Side-chain swaps in a minibinder designed against chloramphenicol acetyltransferase

The target is chloramphenicol acetyltransferase from the PVC group, possibly a single domain of it.

Target sequence: MTQKRVIDRSTWARREHFAFFEGFEHPHFDITGPLNVTRAVAYARSSGDSFFKLILFLSMKAVHAVPEFRCRVEGADVVEYETVDVAPTYMPKNRPGLYSNMVVAYNADYRRFAAHAADAMNEQDRRPTMQGSGDRLDVVYATCIPWISFTSLTNPVYAVRTDSVPRLAWGKYTDEQGVLKMPYTVQLHHGLADAYHAGVFFSRLQDYLNDPAGAVVVHSP

Starting binder sequence: MRAAIRAEGFDLSDGQIRQLDFIYNFLKDAGDDDFDLAIDQQFDYMMDDDDDDDDSEDSRRYYRRLRRAVHRVIKAALREARSSRRRRR

Backbone model:
């Protein structure tokens, strides 16, 4: 059971900003920026860890460091979830080229998280589905795009006015004289978050990518 | 693909072979000049379902050997495909 709290809109610092964006038909914005993944790629290769699972975990660790990424529009309410899971796209082994949607339970322990990811992949390999997380709001959507070194990306939304679930996406890194730069985009509901919060997310994620061995350890340095 | 990987000492499942064929066909069509980088990029993004509780040195050594073998097989196939295109006139 995911804990959530209802934000008191009468005292909420963002109440005016949220009200402003309630009038928008498309209140979402997408920001794409590069991340240095040189050390994370080296770490995954040397440890035998999946780079995909590592990026998924570090992304979710950064989500949990930025409360605005865990805020949702729920009917007339705005809520904040204490913990959210990730709903990534997956490419089942028996039908490459046709993705499915899965859900991976977040755990602050990387090895537990990676085990949840492996179980979800095995289930999708047996019974692939587009159902994913269904109607859950306590998730973040994620997409890995290994074929494109994109410079910008926009994400589709389901119910434009009410869809408040963040979308994360990362693409094919480029090698710039030994520095591996990976494009990464976030999509946020602008009533709930600003570009500043995206900047904090990118900064935290970059810190984790620069020290992946330290980032997968539970306790603080 | 299967025969070349068996020659390297590995017997992969049908699903694993289809996944590698998908990667090979993408790389062949993409036309990247640096085969080593392009292959390693696709391997980094592979959605691996290995047992995450298996932390043995033997398991890690096996997967490193497998990755190197598959890399060689795909690289040889890309080189052959590039040479065949140049001969067509």
């Amino acid at each position: 059971m995911t804990q959530k709290r209802v934000i008191d809109r009468s005292t909420w610092a963002r109440r005016e900003h949220f009200a402003f964006f309630e009038g928008f038909e498309h209140p979402h914005f997408d920001i794409t920026g590069p991340l240095n993944v040189t050390r994370a790629v080296a770490y995954a290769r040397s440890s035998g860890d999946s780079f995909f699972k590592l990026i998924l975990f570090l992304s979710m660790k950064a989500v949990h460091a930025v409360p605005e990424f865990r805020c949702r529009v729920e009917g007339a309410d705005v809520v904040e979830y204490e913990t959210v899971d990730v709903a990534p796209t997956y490419m089942p082994k028996n039908r490459p080229g046709l993705y499915s949607n899965m859900v991976v339970a977040y755990n602050a322990d990387y090895r537990r998280f990676a085990a949840h990811a492996a179980d979800a992949m095995n289930e999708q390999d047996r019974r692939p589905t587009m159902q994913g997380s269904g109607d859950r709001l306590d998730v973040v959507y994620a997409t890995c795009i290994p074929w494109i070194s994109f410079t910008s990306l926009t994400n589709p939304v389901y119910a434009v006015r009410t869809d408040s679930v963040p979308r994360l996406a990362w693409g094919k890194y480029t090698d710039e004289q030994g520095v591996l730069k990976m494009p990464y985009t976030v999509q946020l509901h602008h009533g709930l978050a600003d570009a500043y919060h995206a900047g904090v997310f990118f900064s935290r994620l970059q810190d984790y990518l620069n020290d992946p061995a330290g980032a997968v350890v539970v306790h603080s340095p | 693909m299967r025969a070349a990987i068996r020659a390297e000492g590995f017997d992969l499942s049908d699903g694993q072979i289809r996944q590698l064929d998908f990667i090979y066909n993408f790389l062949k069509d993409a036309g990247d000049d640096d085969f080593d980088l392009a292959i390693d990029q696709q391997f980094d993004y592979m959605m691996d379902d290995d047992d995450d509780d298996d932390d043995s040195e033997d398991s890690r050594r096996y997967y490193r050997r497998l990755r190197r073998a598959v890399h060689r097989v795909i690289k040889a196939a890309l080189r052959e495909a590039r040479s065949s295109r140049r001969r067509r006139r």

All structures and outcomes here come from computational prediction, and real binding may differ.

1. The first candidate has alanine in place of binder Asp48, in a loop, and is a poorer predicted binder than the starting design. The residue's backbone hydrogen bond moves from target Lys53 to target Ser50. Binder Tyr45 also loses its hydrogen bond to the backbone of target Tyr173, so the cost may lie in disturbing the adjoining helix. The swap is dropped.

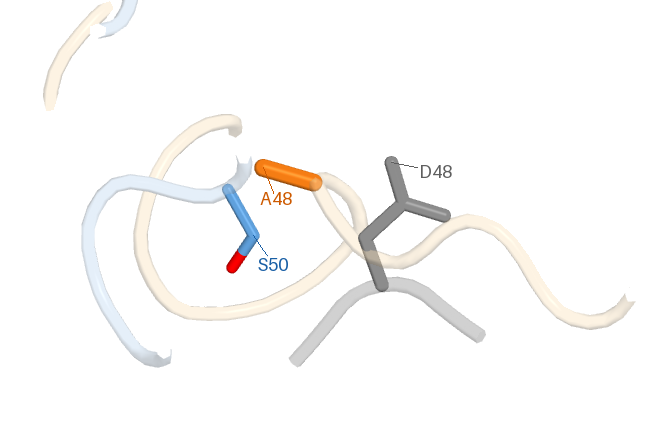
Alanine in place of binder Asp48 near target Ser50, with the old side chain gray, the new one orange and target residues blue. In every panel, a dashed line is a polar contact in that particular model; the discussion ignores those that don't recur across predictions.

2. With isoleucine in place of Phe22, in the binder's second helix, the candidate underperforms badly in silico. The phenyl ring lies against target Pro96, Gly97 and Trp147, whereas the variant cannot be placed reliably on the target. A branched side chain probably substitutes poorly for a flat ring on this surface. Phe22 stays.

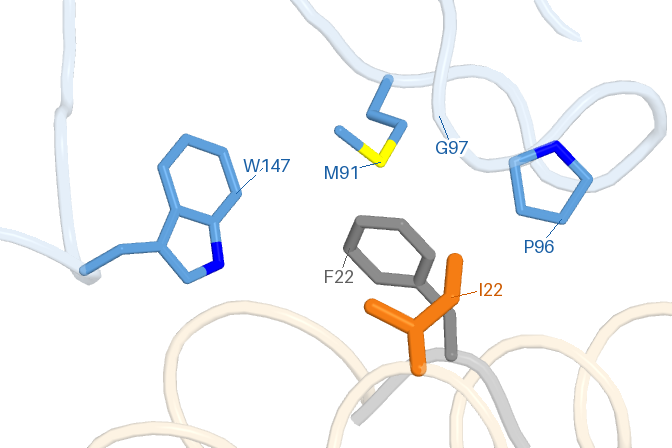
Isoleucine in place of binder Phe22, with target Met91, Pro96, Gly97 and Trp147.

3. Tyrosine in place of binder Phe26, in the second helix, and glycine in place of Asp49, in the loop, give a better predicted binder. Tyrosine keeps the ring contact with target Trp147 and adds hydrogen bonds to that residue's backbone and to target Lys172. Glycine gives up a salt bridge with target Lys93 but removes a negative charge close to target Asp125. The binder also shifts position, and this comparison cannot divide the credit. Both swaps are carried forward in what is now the best design so far.

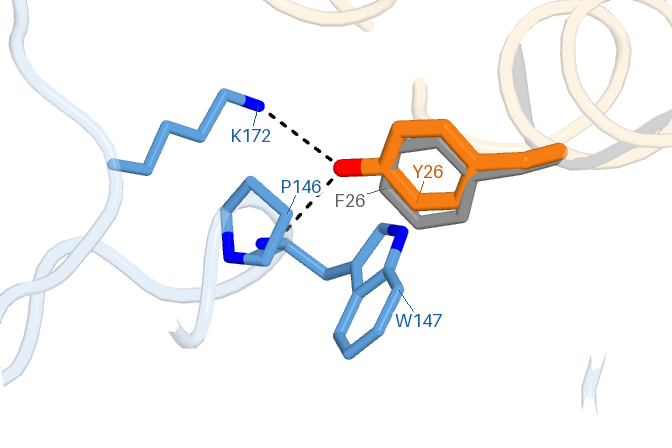
Tyrosine in place of binder Phe26, with target Pro146, Trp147 and Lys172.

4. Phenylalanine in place of Gln19, in the binder's second helix, underperforms the best design so far in silico. The ring keeps glutamine's contact with target Lys93 and reaches Met91 as well. However, binder Arg18 loses touch with target Asn94 and Pro96, and binder Phe22 with target Trp147. The added bulk may unsettle its neighbors, and the swap is not kept.

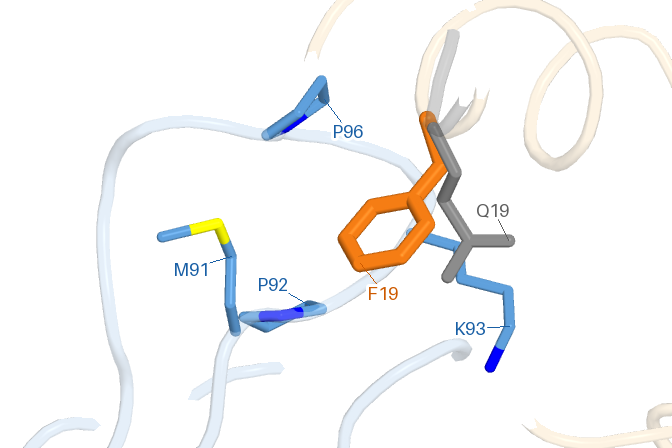
Phenylalanine in place of binder Gln19, with target Met91, Pro92, Lys93 and Pro96.

5. Putting phenylalanine back in place of binder Tyr26 makes a poorer predicted binder. The ring still meets target Trp147, but the hydrogen bonds to the Trp147 backbone and Lys172 disappear and the binder shifts. Since binder Gly49 remains, this comparison isolates the tyrosine hydroxyl, which appears to help by anchoring the ring to polar groups nearby. Tyr26 is retained.

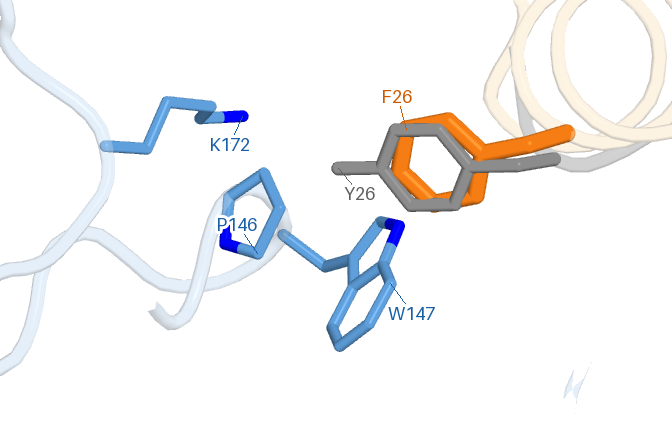
Phenylalanine in place of binder Tyr26, with target Pro146, Trp147 and Lys172.

6. This candidate combines phenylalanine in place of binder Gln19 with leucine in place of Met46, in the third helix, and it underperforms in silico. Phe19 spreads over target Met91, Lys93 and Pro96, while position 46 trades target Pro96 for Pro146. Binder Arg18 again loses its contacts with target Asn94 and Pro96. Phe19 is unfavorable alone, so leucine's own effect is unclear. Neither swap is kept.

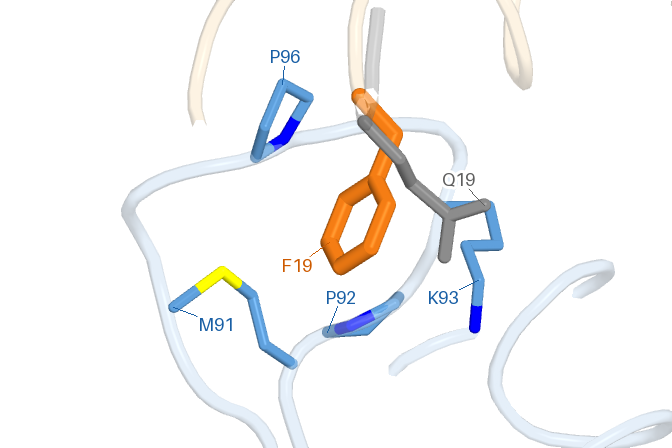
Phenylalanine in place of binder Gln19, with target Met91, Pro92, Lys93 and Pro96.

7. Glutamate in place of Gln41, in the binder's third helix, yields a far poorer predicted binder. Glutamine rests against target Lys172 and Tyr173 and hydrogen bonds to the Tyr173 backbone, but the variant has no dependable modelled placement. Glutamate is similar in size, yet carries a charge and lacks the amide's hydrogen bond donor, either of which could explain the loss. Gln41 stays.

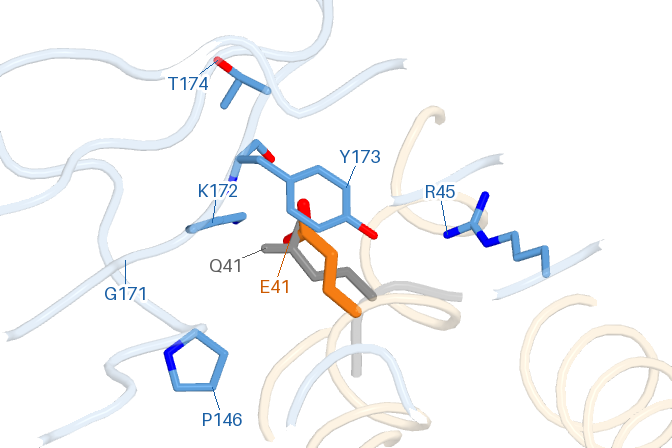
Glutamate in place of binder Gln41, overlaid on the earlier design's pose, with target Arg45, Pro146 and Gly171 to Thr174.

8. The candidate with lysine in place of Arg67, in the binder's fourth helix, underperforms in silico. Lysine leaves a positive charge near target Arg45 while losing arginine's direct contact with it. Salt bridges from binder Asp44 to target Arg45 and from binder Asp55 to target Arg111 also vanish. Arginine's flat end may fit against its counterpart in a way lysine cannot, and it is retained.

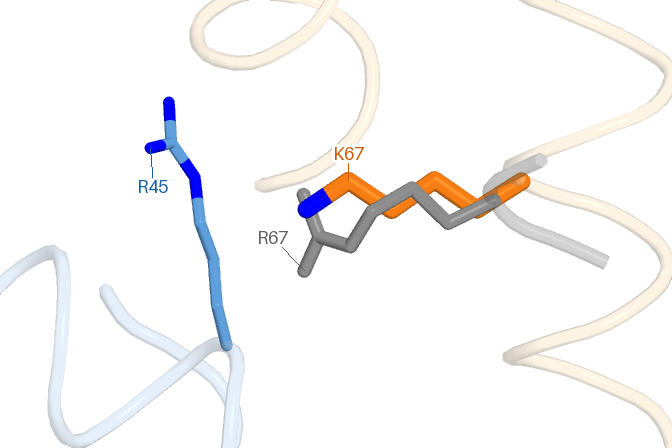
Lysine in place of binder Arg67, with target Arg45.

9. Lysine in place of binder Asp44, in the third helix, together with glutamine in place of Asp51, in the loop, gives a much poorer predicted binder. Asp44 pairs with target Arg45 and touches Phe51, and Asp51 pairs with target Lys93. The variant finds no convincing position on the target. Removing both salt bridges and setting a positive charge beside Arg45 is a plausible cause, although the swaps are not tested separately. Both are dropped.

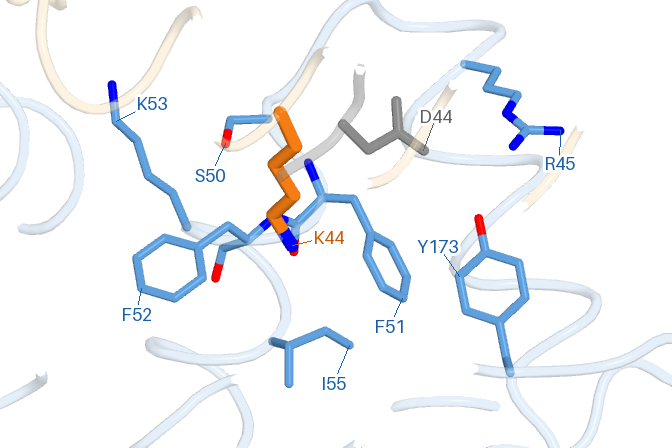
Lysine in place of binder Asp44, overlaid on the earlier design's pose, with target residues including Arg45, Phe51, Lys53 and Tyr173.

10. With glutamate in place of binder Asp44 and histidine in place of Tyr45, both in the third helix, the candidate underperforms by a wide margin in silico. Glutamate preserves the contacts with target Arg45 and Phe51 and adds a hydrogen bond to Tyr173. Tyrosine fills a largely hydrophobic site formed by target Phe52, Met91, Cys144, Pro146 and Trp147, of which histidine reaches only Cys144 and Pro146. The smaller, more polar ring is the likelier cause, though this is not isolated. Neither swap is kept.

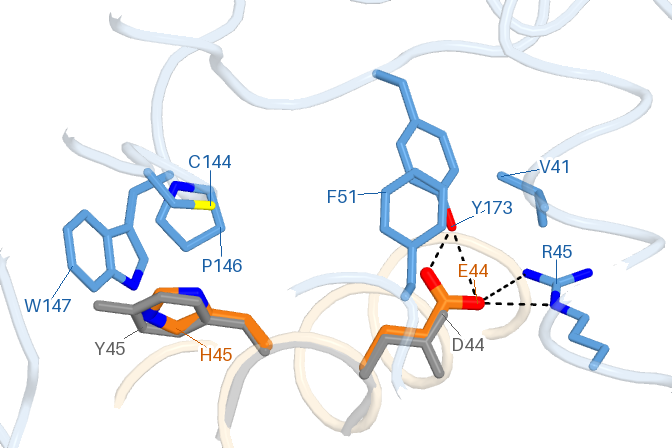
Histidine in place of binder Tyr45 and glutamate in place of Asp44, with target residues including Arg45, Phe51, Cys144, Pro146, Trp147 and Tyr173.

11. Leucine in place of binder Gln41 makes a far poorer predicted binder. As with glutamate, the variant cannot be positioned with confidence. Leucine is uncharged but offers no side-chain hydrogen bond, so the two results together suggest that the site at target Lys172 and Tyr173 needs a neutral amide able to bond to the backbone. Gln41 again stays.

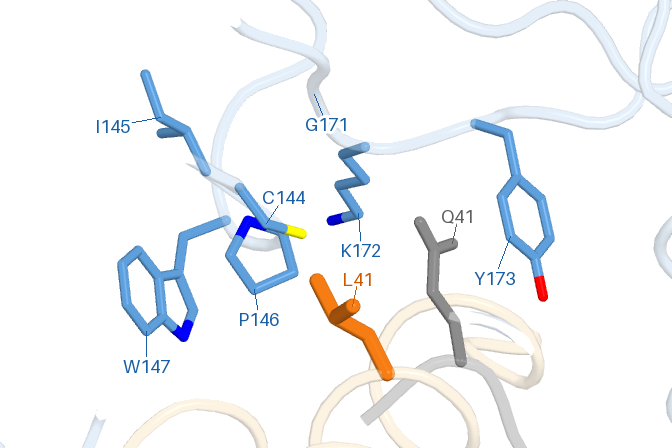
Leucine in place of binder Gln41, overlaid on the earlier design's pose, with target Cys144 to Trp147 and Gly171 to Tyr173.

12. Glutamine in place of binder Asp48 and alanine in place of Arg60, in the fourth helix, leave predicted binding about level. Asp48 only grazes the target loop, whereas glutamine hydrogen bonds to the backbone of target Gly48 and meets Asp49 and Ser50. Alanine loses arginine's hydrogen bond to the backbone of target Ser47 but removes a positive charge near target Arg111. Gains and losses may cancel, and the best design so far is unchanged.

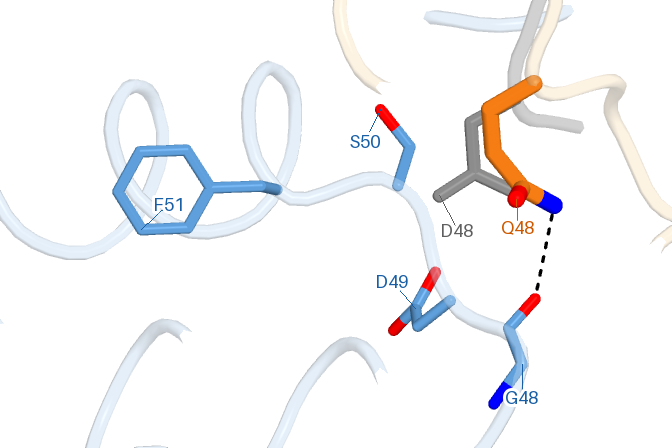
Glutamine in place of binder Asp48, with target Gly48, Asp49, Ser50 and Phe51.

13. A candidate carrying leucine in place of binder Tyr26 and threonine in place of Arg60 underperforms heavily in silico. Leucine still touches target Trp147 but makes neither of tyrosine's hydrogen bonds. Threonine keeps the bond to the backbone of target Ser47 while losing contact with Gly48. The earlier cost of removing the hydroxyl points toward position 26, though threonine may contribute. Both swaps are dropped.

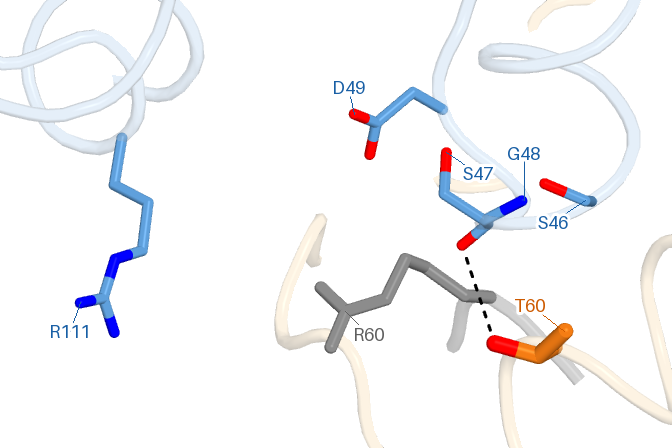
Threonine in place of binder Arg60, with target Ser46, Ser47, Gly48, Asp49 and Arg111.

14. Tryptophan in place of both Asp48 and Asp55, in the binder's loop, performs about the same in silico as the best design so far. Trp48 lies along target Gly48, Asp49 and Ser50. Trp55 covers target Asp49, Tyr110 and Arg111, giving up a salt bridge with Arg111 while removing a like charge near Asp49. This mostly polar surface seems to offer little net reward for large rings, and neither is adopted.

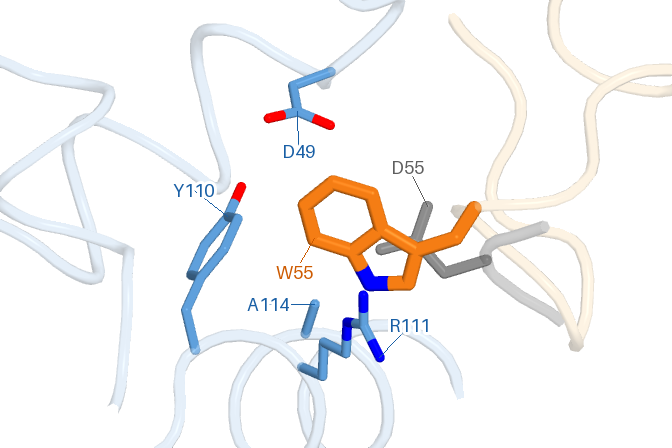
Tryptophan in place of binder Asp55, with target Asp49, Tyr110, Arg111 and Ala114.

15. Valine in place of binder Phe22 is a poorer predicted binder. Of target Pro96, Gly97 and Trp147, it reaches only Pro96, and binder Tyr45 loses contact with target Phe52 and Met91. Like isoleucine, valine is branched near the backbone, less suited to a helix and probably unable to cover the ring's footprint. Phe22 is retained.

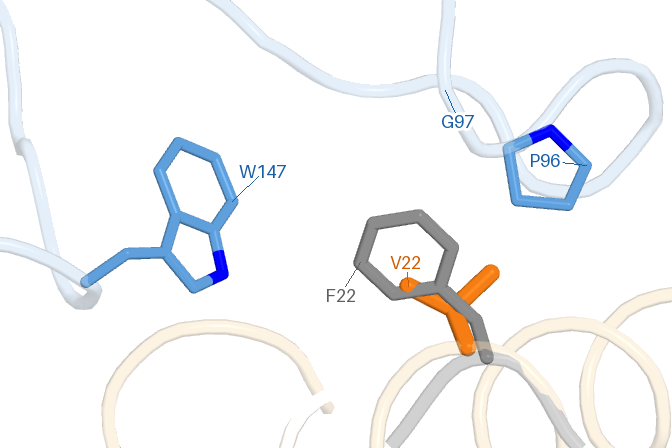
Valine in place of binder Phe22, with target Pro96, Gly97 and Trp147.

16. Alanine in place of binder Asp48, now alongside Tyr26 and Gly49, outperforms the best design so far in silico. Where aspartate makes only glancing contact, alanine touches target Phe52 and forms a backbone hydrogen bond to Ser50. Binder Gly49 gains a backbone hydrogen bond to target Lys93, and binder Asp51 a salt bridge with target Lys53. These apparently outweigh losing the contacts of binder Phe22 with target Trp147 and binder Tyr26 with target Lys172. The same swap is unfavorable in the starting design, so the neighboring glycine or the shifted pose may be what lets the loop settle. Ala48 is carried forward.

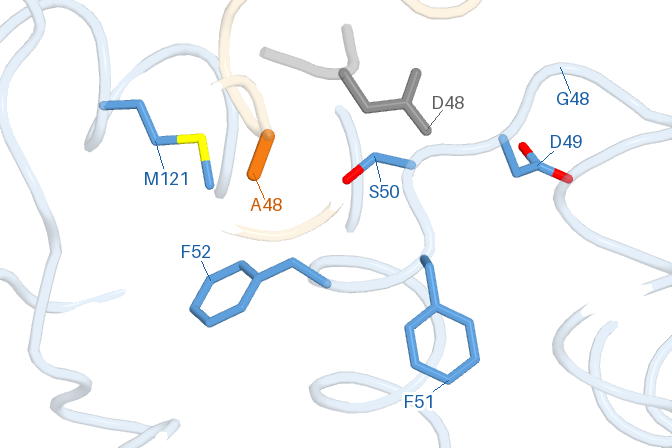
Alanine in place of binder Asp48, with target Gly48 to Phe52 and Met121.

17. Phenylalanine in place of binder Gln19, with arginine in place of Tyr63 in the fourth helix, gives a much poorer predicted binder. Phe19 again covers target Met91, Lys93 and Pro96, while binder Gln16 loses contact with target Lys93. Tyrosine rests on target Asp49 and Ser50, but arginine only skims Gly48 and Ser50 and forms no salt bridge with Asp49. Losing the ring may add to the cost already seen for Phe19. Neither swap is kept.

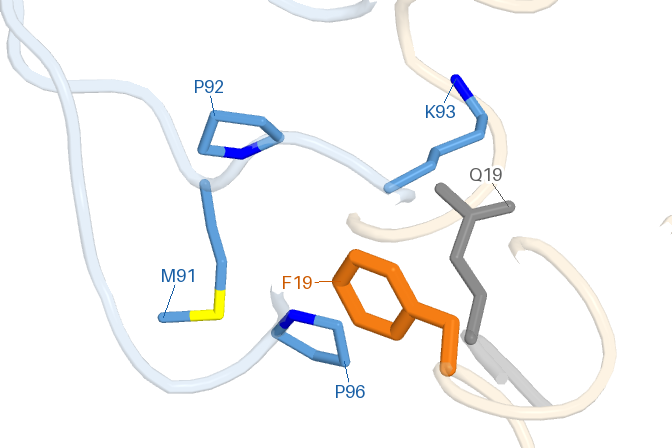
Phenylalanine in place of binder Gln19, with target Met91, Pro92, Lys93 and Pro96.

The best design overall is candidate 16, with Tyr26, Ala48 and Gly49. It is a far better predicted binder than the starting design, and its interface is modelled with confidence.

Final binder sequence: MRAAIRAEGFDLSDGQIRQLDFIYNYLKDAGDDDFDLAIDQQFDYMMAGDDDDDDSEDSRRYYRRLRRAVHRVIKAALREARSSRRRRR

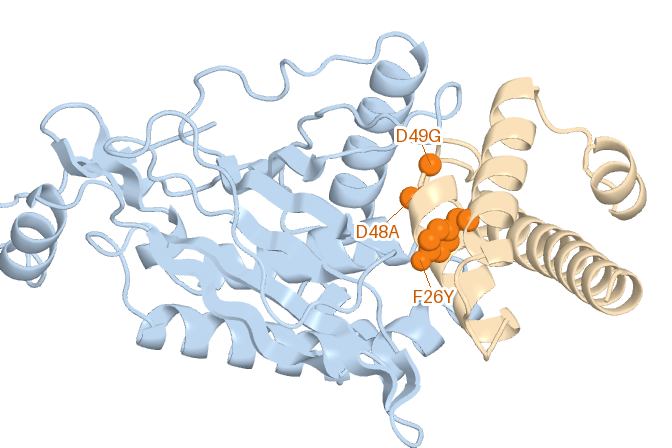
The final complex, with the target pale blue, the binder pale orange and side chains that differ from the start as orange spheres.

Against this target, the predictions favor aromatic rings at three binder positions: phenylalanine at 22 over target Pro96 and Gly97, tyrosine at 26 against target Trp147 and bonded to its backbone, and, on less direct evidence, tyrosine at 45 in the hydrophobic site around target Pro146. They strongly favor glutamine at 41, bonded to the backbone of target Tyr173. Near target Arg45, they prefer arginine to lysine at binder position 67 and appear to suit aspartate at 44. In the binder's loop, alanine at 48 is favored when Tyr26 and Gly49 are present, with both loop residues making backbone hydrogen bonds.

The predictions disfavor isoleucine or valine at 22, loss of the hydroxyl at 26, glutamate or leucine at 41, and phenylalanine at 19 despite its added contacts. Lysine at 44, histidine at 45 and arginine at 63 also look unfavorable, though each is tested only beside another swap. Paired tryptophans at 48 and 55 bring more contact but no predicted gain.